The target is a DUF4160 domain-containing protein from Actinomycetota.

Target sequence: MPVISMFFGIIITMNAGDHVPPHVHARYQGHEAAFTFDGRTLKGDLPRKQRTLVEAWILLHAEELEADWELARNLEHPFRIDPLR

Starting minibinder sequence: SPLRYMTADEILDLARQANSAGATEIFLALLEMLENGDYGGMSKDEFEELMEQVLEIIREAKEREKRERRANQ

Backbone model:
């Protein structure tokens, strides 16, 4: 799965599929969760702090995430998105 | 950050009065405080709750702004 960002020990990846809403995966120290681009948790969980950081990052970059999703759906490599910090 | 001298309620009021960009700047300032271990006189749990509340304010502001743009087209 392509890595599209990394911040605060969180790794963001994108794996597009035709039968799921647009989403990203976030991993942190053995935790994993998927988020839709409105910042809501689709599945899994993260510790409270990391969930909040991912949600903030998603809200800041929602338009870029939609663009990356379109690339990934077309089997093209999504571009890197700036970290939260 | 000047936010360290404000109460949680004062920070939330500031965020609610801002547009989504302003509320985002408040969130990023709180994130800087968190990175520095500065909870502004709050417990860590209270500070993290404050950040979550500002995040919800950002989400609501973005939705309101989207509605306003559609109404003005």
């Amino acid at each position: 799965m392509p890595v599209i960002s990394m911040f605060f020990g969180i790794i963001i990846t994108m794996n597009a599929g035709d039968h799921v809403p647009p989403h990203v995966h976030a991993r942190y120290q053995g935790h994993e969760a998927a988020f839709t681009f409105d910042g809501r948790t689709l599945k899994g969980d993260l510790p409270r702090k990391q969930r909040t950081l991912v949600e903030a990052w998603i809200l800041l970059h929602a338009e870029e995430l939609e663009a990356d999703w379109e690339l990934a759906r077309n089997l093209e490599h999504p571009f890197r998105i700036d970290p939260l910090r | 950050s000047p936010l360290r001298y404000m109460t949680a309620d004062e920070i939330l009021d500031l965020a609610r009065q801002a547009n989504s960009a302003g509320a985002t700047e408040i969130f990023l300032a709180l994130l800087e405080m968190l990175e520095n271990g500065d909870y502004g006189g709050m417990s860590k749990d209270e500070f993290e709750e404050l950040m979550e509340q500002v995040l919800e304010i950002i989400r609501e502001a973005k939705e309101r702004e989207k509605r306003e743009r559609r109404a003005n087209q």

Every structure and effect described here comes from computation, not from measurement.

The first design, Leu55Lys, is predicted to be a strongly affinity-reducing change. In the starting binder, Leu55 on helix 3 rests against the target's Thr52, Glu55, Ala56 and Leu59. With lysine there, the binder can no longer be placed reliably on the target. The likely cost is forcing a long, charged side chain into a closely packed spot. The starting sequence remains the running best.

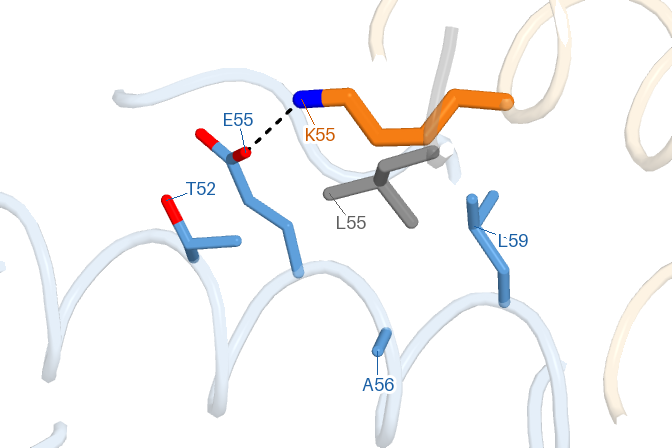
Leu55Lys is shown with the old side chain in gray, the new one in orange, and target Thr52, Glu55, Ala56 and Leu59 in blue. The close-ups each come from a single predicted structure, whose polar contacts are dashed; only those that persist from model to model count as bonds in the text.

Variant Leu31Ser is computed to be affinity-lowering. The binder's Leu31, on helix 2, lies against target Phe8, Leu84 and Arg85, whereas serine only grazes target Leu53. Target Arg85 also loses its hydrogen bond to the backbone of binder Leu28 and its salt bridge with binder Glu35. Serine is probably too small and polar to hold this patch together, so leucine stays.

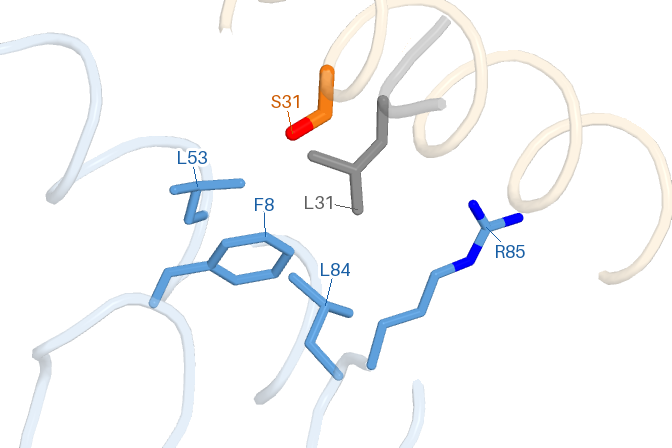
Leu31Ser is shown with target Phe8, Leu53, Leu84 and Arg85.

Introduced into this binder, Glu48Gln is a large improvement for predicted binding. The original glutamate on helix 3 hardly reaches target Arg48 and Lys49. Glutamine settles against that arginine and hydrogen bonds to target Thr52, while binder Glu52 gives up its own hydrogen bond and packing there. An acid near two basic residues looks attractive, but a neutral amide, which can donate hydrogen bonds as well as accept them, seems to fit better. This design becomes the running best.

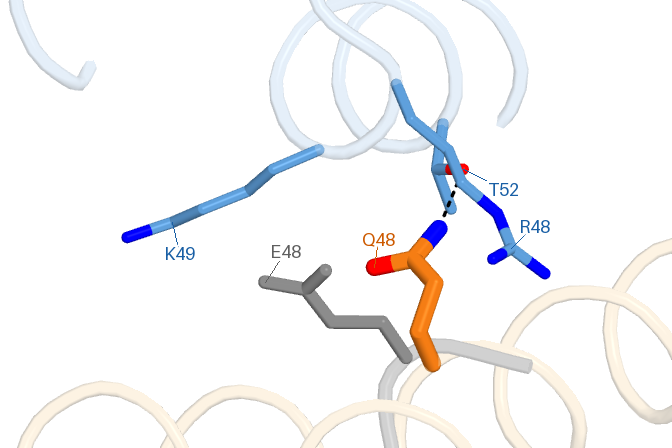
Glu48Gln is shown with target Arg48, Lys49 and Thr52.

In the modelled complex, Glu35Gln is an affinity-neutral change. Binder Glu35 on helix 2 touches target Phe8 and forms a salt bridge with target Arg85. Glutamine keeps only the contact with the ring. The salt bridge apparently adds little, as is common when water competes for the charges. The running best is unchanged.

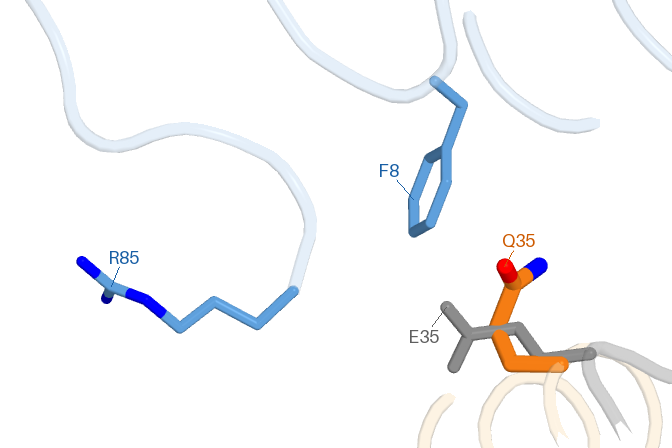
Glu35Gln is shown beside target Phe8 and Arg85.

Variant Lys62Arg is predicted to be affinity-preserving. At this helix 3 position, either side chain lies against target Leu59 and hydrogen bonds to its backbone. Arginine adds a salt bridge with target Glu63, but the extra ion pair brings no clear advantage, and lysine is kept.

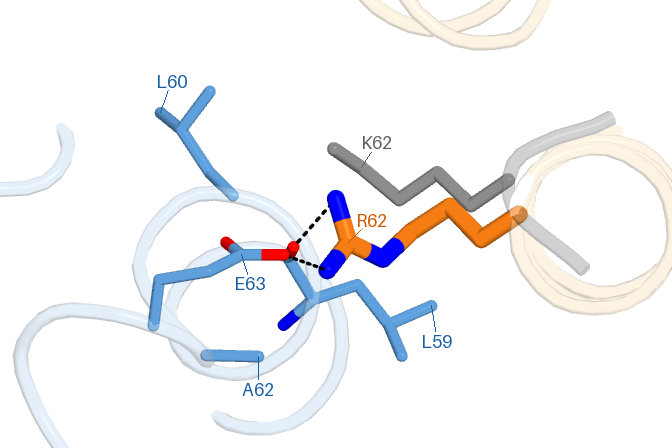
Lys62Arg is shown with target Leu59, Leu60, Ala62 and Glu63.

Met51His is a major setback for computed binding. Binder Met51 on helix 3 only brushes target Thr52, and histidine makes no lasting contact with the target. Farther away, the salt bridge from binder Glu35 to target Arg85 disappears, as does the hydrogen bond from binder Lys62 to target Leu59. The local contacts do not explain so large a drop; methionine may help set the arrangement of the binder's helices. The replacement is dropped.

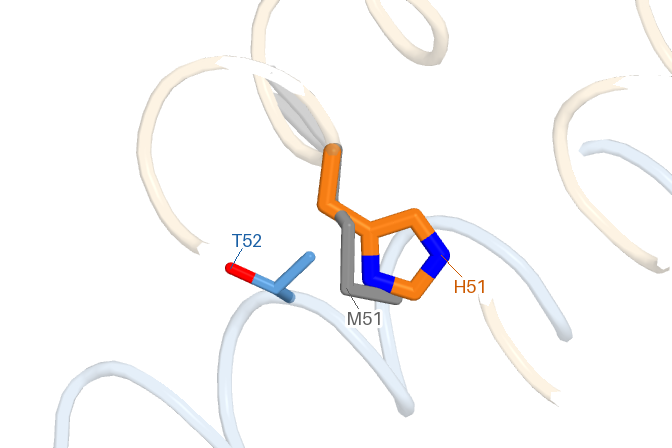
Met51His is shown near target Thr52.

For the binder on its target, Leu31Tyr is expected to reduce affinity. In the running best, leucine meets target Phe8 and Leu84. Tyrosine keeps the first but trades the second for target Lys49 and Leu53. New salt bridges form from binder Glu35 to target Lys49 and from binder Asp45 to target Arg48. However, Glu35 leaves its former partners, and binder Gln48 loses its hydrogen bond to target Thr52. The bulky ring seems to shift the interface more than the new contacts can repay, and leucine is retained.

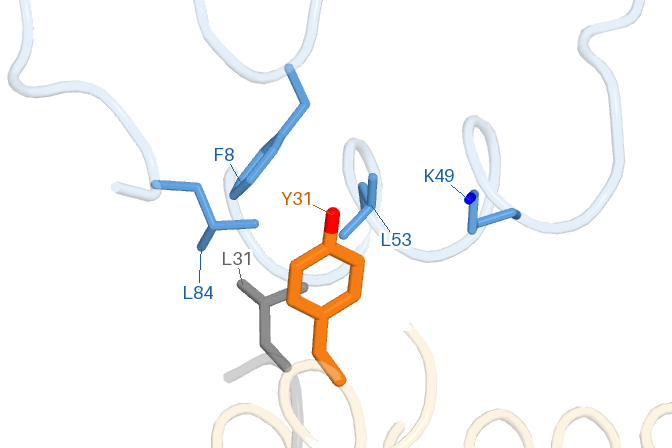
Leu31Tyr is shown among target Phe8, Lys49, Leu53 and Leu84.

Variant Thr24Met is modelled as affinity-enhancing. Threonine on binder helix 2 contacts target Leu60, while methionine reaches both Leu59 and Leu60. Target Leu59 also gains contact with binder Ile58 and loses it with binder Arg59, and binder Leu34 parts from target Lys49. A long, flexible, nonpolar side chain plausibly covers the two target leucines better than a short, polar one. Met24 joins Gln48 in the running best.

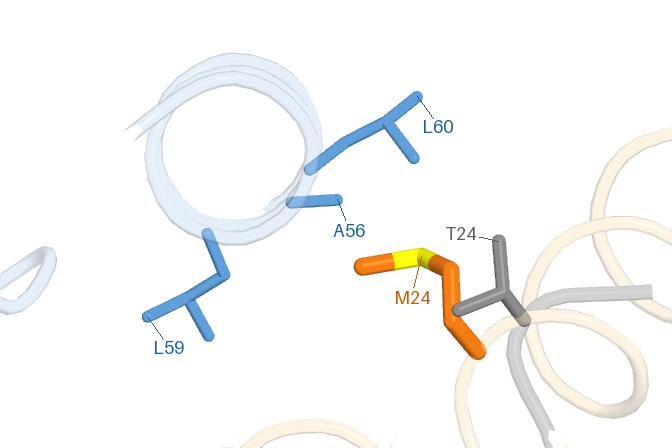
Thr24Met is shown with target Ala56, Leu59 and Leu60.

Introduced next, Leu55Met is a severe setback for predicted binding. Binder Leu55 now sits on target Thr52 and Ala56. Methionine instead contacts target Glu55, Ala56 and Leu59, and binder Met24 loses its hold on that leucine. Being hydrophobic is evidently not enough here: the longer chain may crowd the space between binder and target. The running best stands.

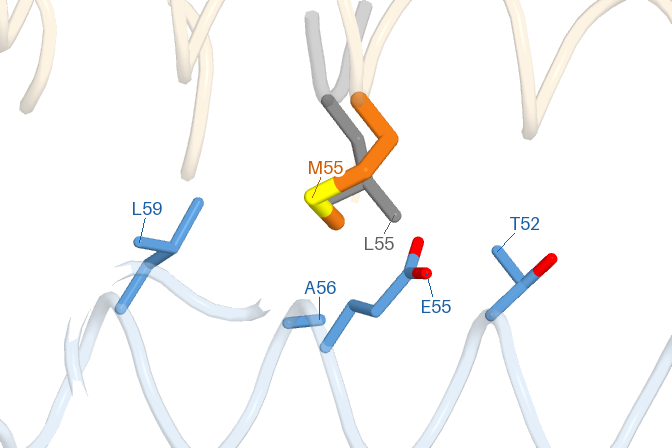
Leu55Met is shown with target Thr52, Glu55, Ala56 and Leu59.

In the computed complex, Met24Leu is a sharply affinity-reducing change. Leucine still touches target Leu60 but no longer reaches target Leu59, and the hydrogen bond between binder Gln48 and target Thr52 is lost. This suggests that position 24 depends on methionine's reach and unbranched shape as well as its nonpolar character. Methionine stays.

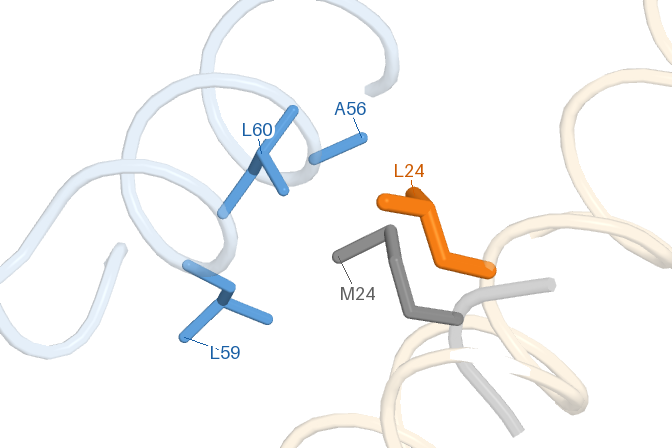
Met24Leu is shown beside target Ala56, Leu59 and Leu60.

Variant Arg59Glu is predicted to lower affinity greatly. Binder Arg59 on helix 3 hydrogen bonds to the backbone of target Asp38, forms a salt bridge with target Glu55, and lies against target Arg40 despite their shared charge. With glutamate, no dependable bound arrangement emerges. A carboxylate cannot donate that hydrogen bond and would repel target Glu55, which probably outweighs any attraction to Arg40. Arginine is kept.

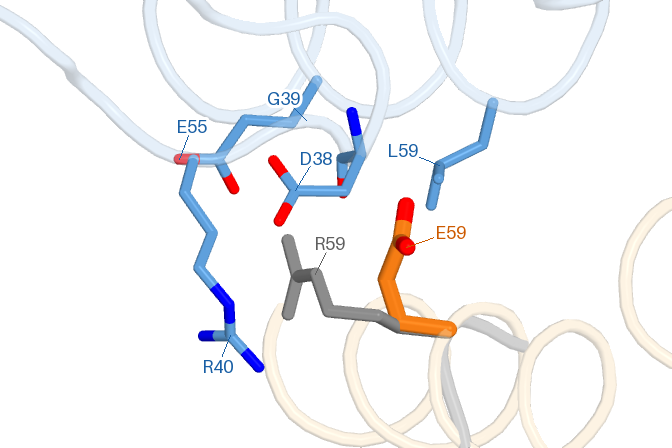
Arg59Glu is overlaid on the earlier design's pose, with target Asp38, Gly39, Arg40, Glu55 and Leu59.

Lys62Met is a neutral change for modelled binding. Methionine preserves the packing against target Leu59 but cannot make lysine's hydrogen bond to its backbone. Taken with the arginine design, this implies that a long side chain lying on the leucine is sufficient, whatever its tip. The running best keeps lysine.

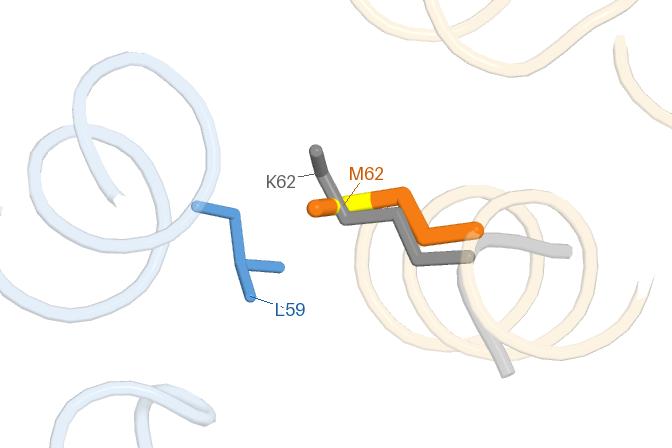
Lys62Met is shown next to target Leu59.

For the bound binder, Met51Val is computed to be a strongly affinity-reducing change. Valine, like methionine, makes only glancing contact with target Thr52. Elsewhere, binder Leu28 loses its backbone hydrogen bond to target Arg85 and binder Leu31 leaves target Leu84, though gains include a salt bridge from binder Glu52 to target Arg51. Again the direct contacts offer no explanation, and a structural role within the binder is a reasonable guess. Met51 remains.

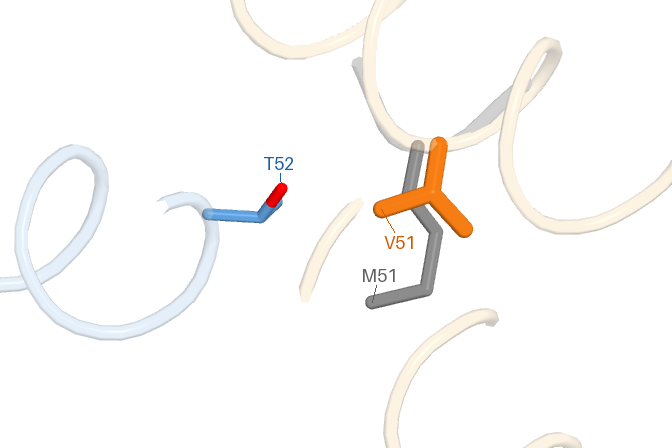
Met51Val is shown near target Thr52.

Variant Leu55Val is expected to enhance affinity. Where leucine presses on target Thr52 and Ala56, valine just skims those two and target Glu55 and Leu59. Its neighbors gain: binder Glu52 packs against target Thr52, and binder Arg59 adds contact with target Leu59 and a hydrogen bond to the backbone of target Gly39. A compact side chain may let helix 3 settle closer, which would also fit the poor results with lysine and methionine. Val55 is carried into the running best.

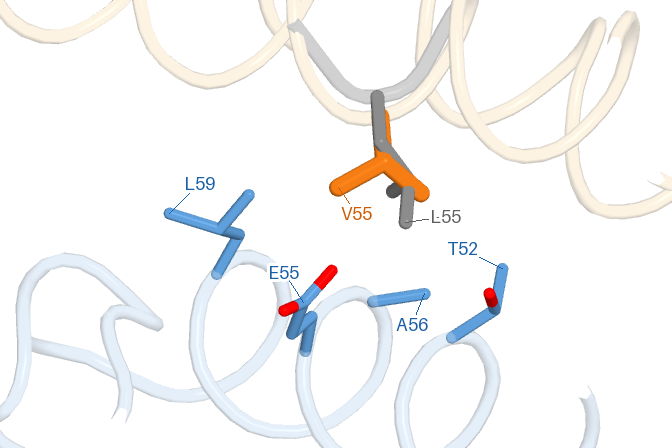
Leu55Val is shown with target Thr52, Glu55, Ala56 and Leu59.

Placed in this binder, Glu35Asp is neutral for predicted binding. The shorter acid still touches target Phe8 but loses both the packing and the salt bridge with target Arg85. As with glutamine, that ion pair looks dispensable. The replacement is not carried forward.

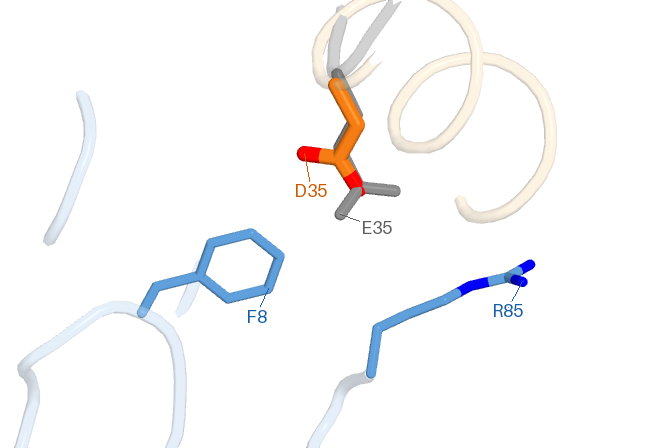
Glu35Asp is shown beside target Phe8 and Arg85.

In the modelled complex, Leu31Val is an affinity-neutral change. Leucine here contacts target Phe8, Leu53, Leu84 and Arg85, and valine keeps only Phe8 and Arg85. Nearby residues appear to compensate, with binder Phe27 meeting target Leu53 and binder Leu28 meeting target Leu84. Set beside serine and tyrosine, this points to a preference for a medium-sized aliphatic side chain. Leucine stays in the running best.

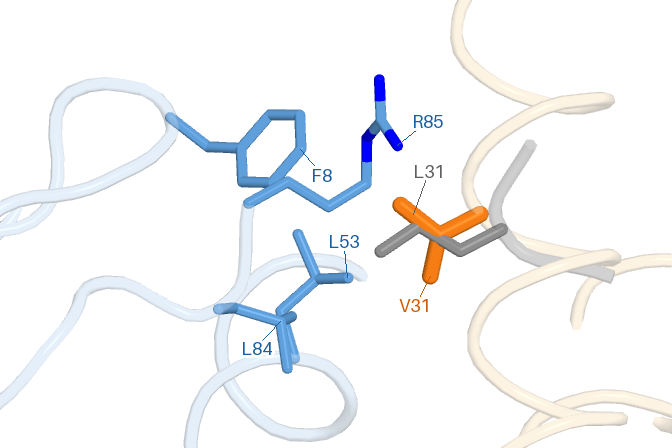
Leu31Val is shown among target Phe8, Leu53, Leu84 and Arg85.

Variant Ala29Met is computed to preserve affinity. Neither side chain at this helix 2 position makes a persistent contact with the target, so the added nonpolar surface presumably has nothing to cover. Binder Leu31 loses touch with target Leu53 at no evident cost. Alanine is retained.

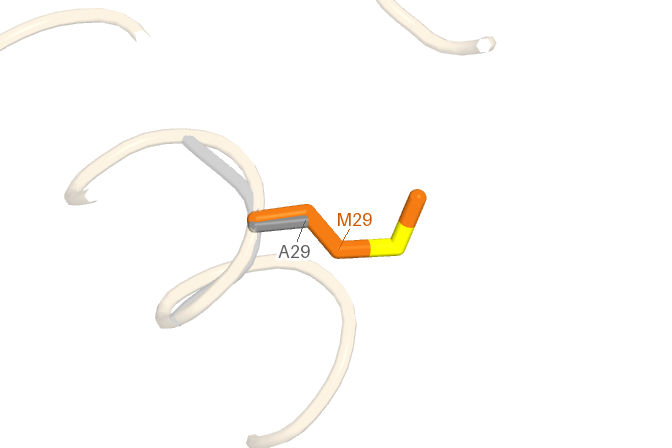
Ala29Met is shown with no target residue near enough to be drawn.

Introduced into this binder, Glu32Trp makes little difference to predicted binding. Both glutamate and tryptophan on helix 2 merely graze target Arg85, so the large ring finds no real partner. Binder Leu31 parts from target Leu53, and binder Lys62 loses a salt bridge with target Glu63, again suggesting that these contacts are minor. The running best is unchanged.

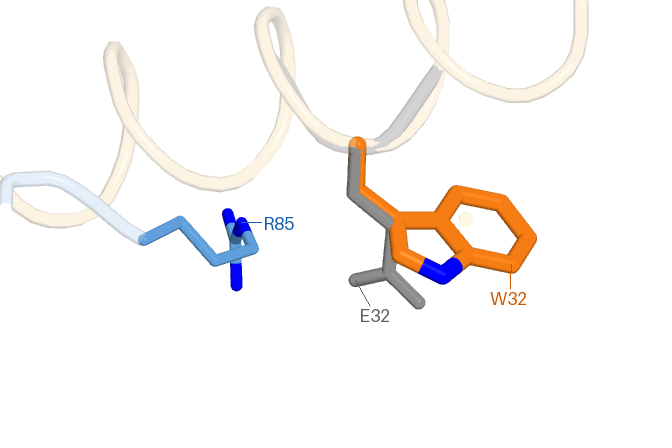
Glu32Trp is shown near target Arg85.

The best design overall is Thr24Met+Glu48Gln+Leu55Val. It is predicted to bind far better than the starting binder, and its interface is modelled with confidence.

Final sequence: SPLRYMTADEILDLARQANSAGAMEIFLALLEMLENGDYGGMSKDEFQELMEQVVEIIREAKEREKRERRANQ

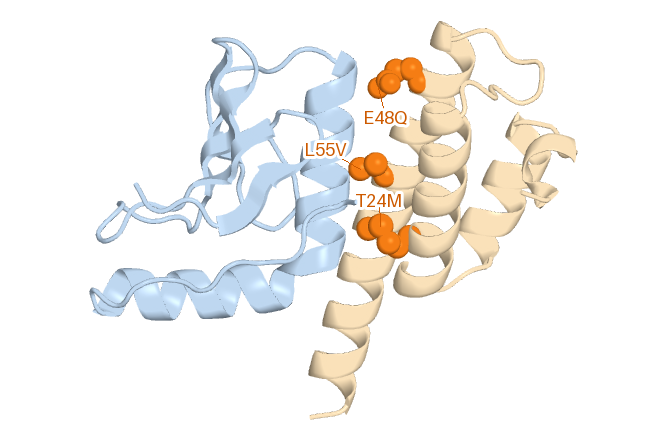
The whole final complex is shown with the target in pale blue, the binder in pale orange, and the side chains that differ from the start as orange spheres.

The predictions favor a binder whose helices 2 and 3 fit closely against the target's helical surface from Arg48 to Leu60 and reach the loops beside it. On binder helix 2, they favor a long, flexible methionine at 24 over target Leu59 and Leu60, and leucine or valine at 31 against target Phe8. Binder Phe27 covers target Thr52 and Ala56, though it is never varied. On binder helix 3, they favor glutamine at 48 to hydrogen bond with target Thr52, a compact valine at 55, and arginine at 59 to engage target Glu55 and the backbone of target Asp38 and Gly39. They also favor keeping binder Met51, despite its slight contact with the target.

The binder replacements predicted to be worth avoiding are leucine at 24, serine or tyrosine at 31, histidine or valine at 51, lysine or methionine at 55, and a charge reversal at 59. Binder positions 29, 32, 35 and 62 tolerate the replacements tried, and salt bridges to target Arg85 or Glu63 appear to matter less for predicted binding than side-chain size and shape at the center of the interface.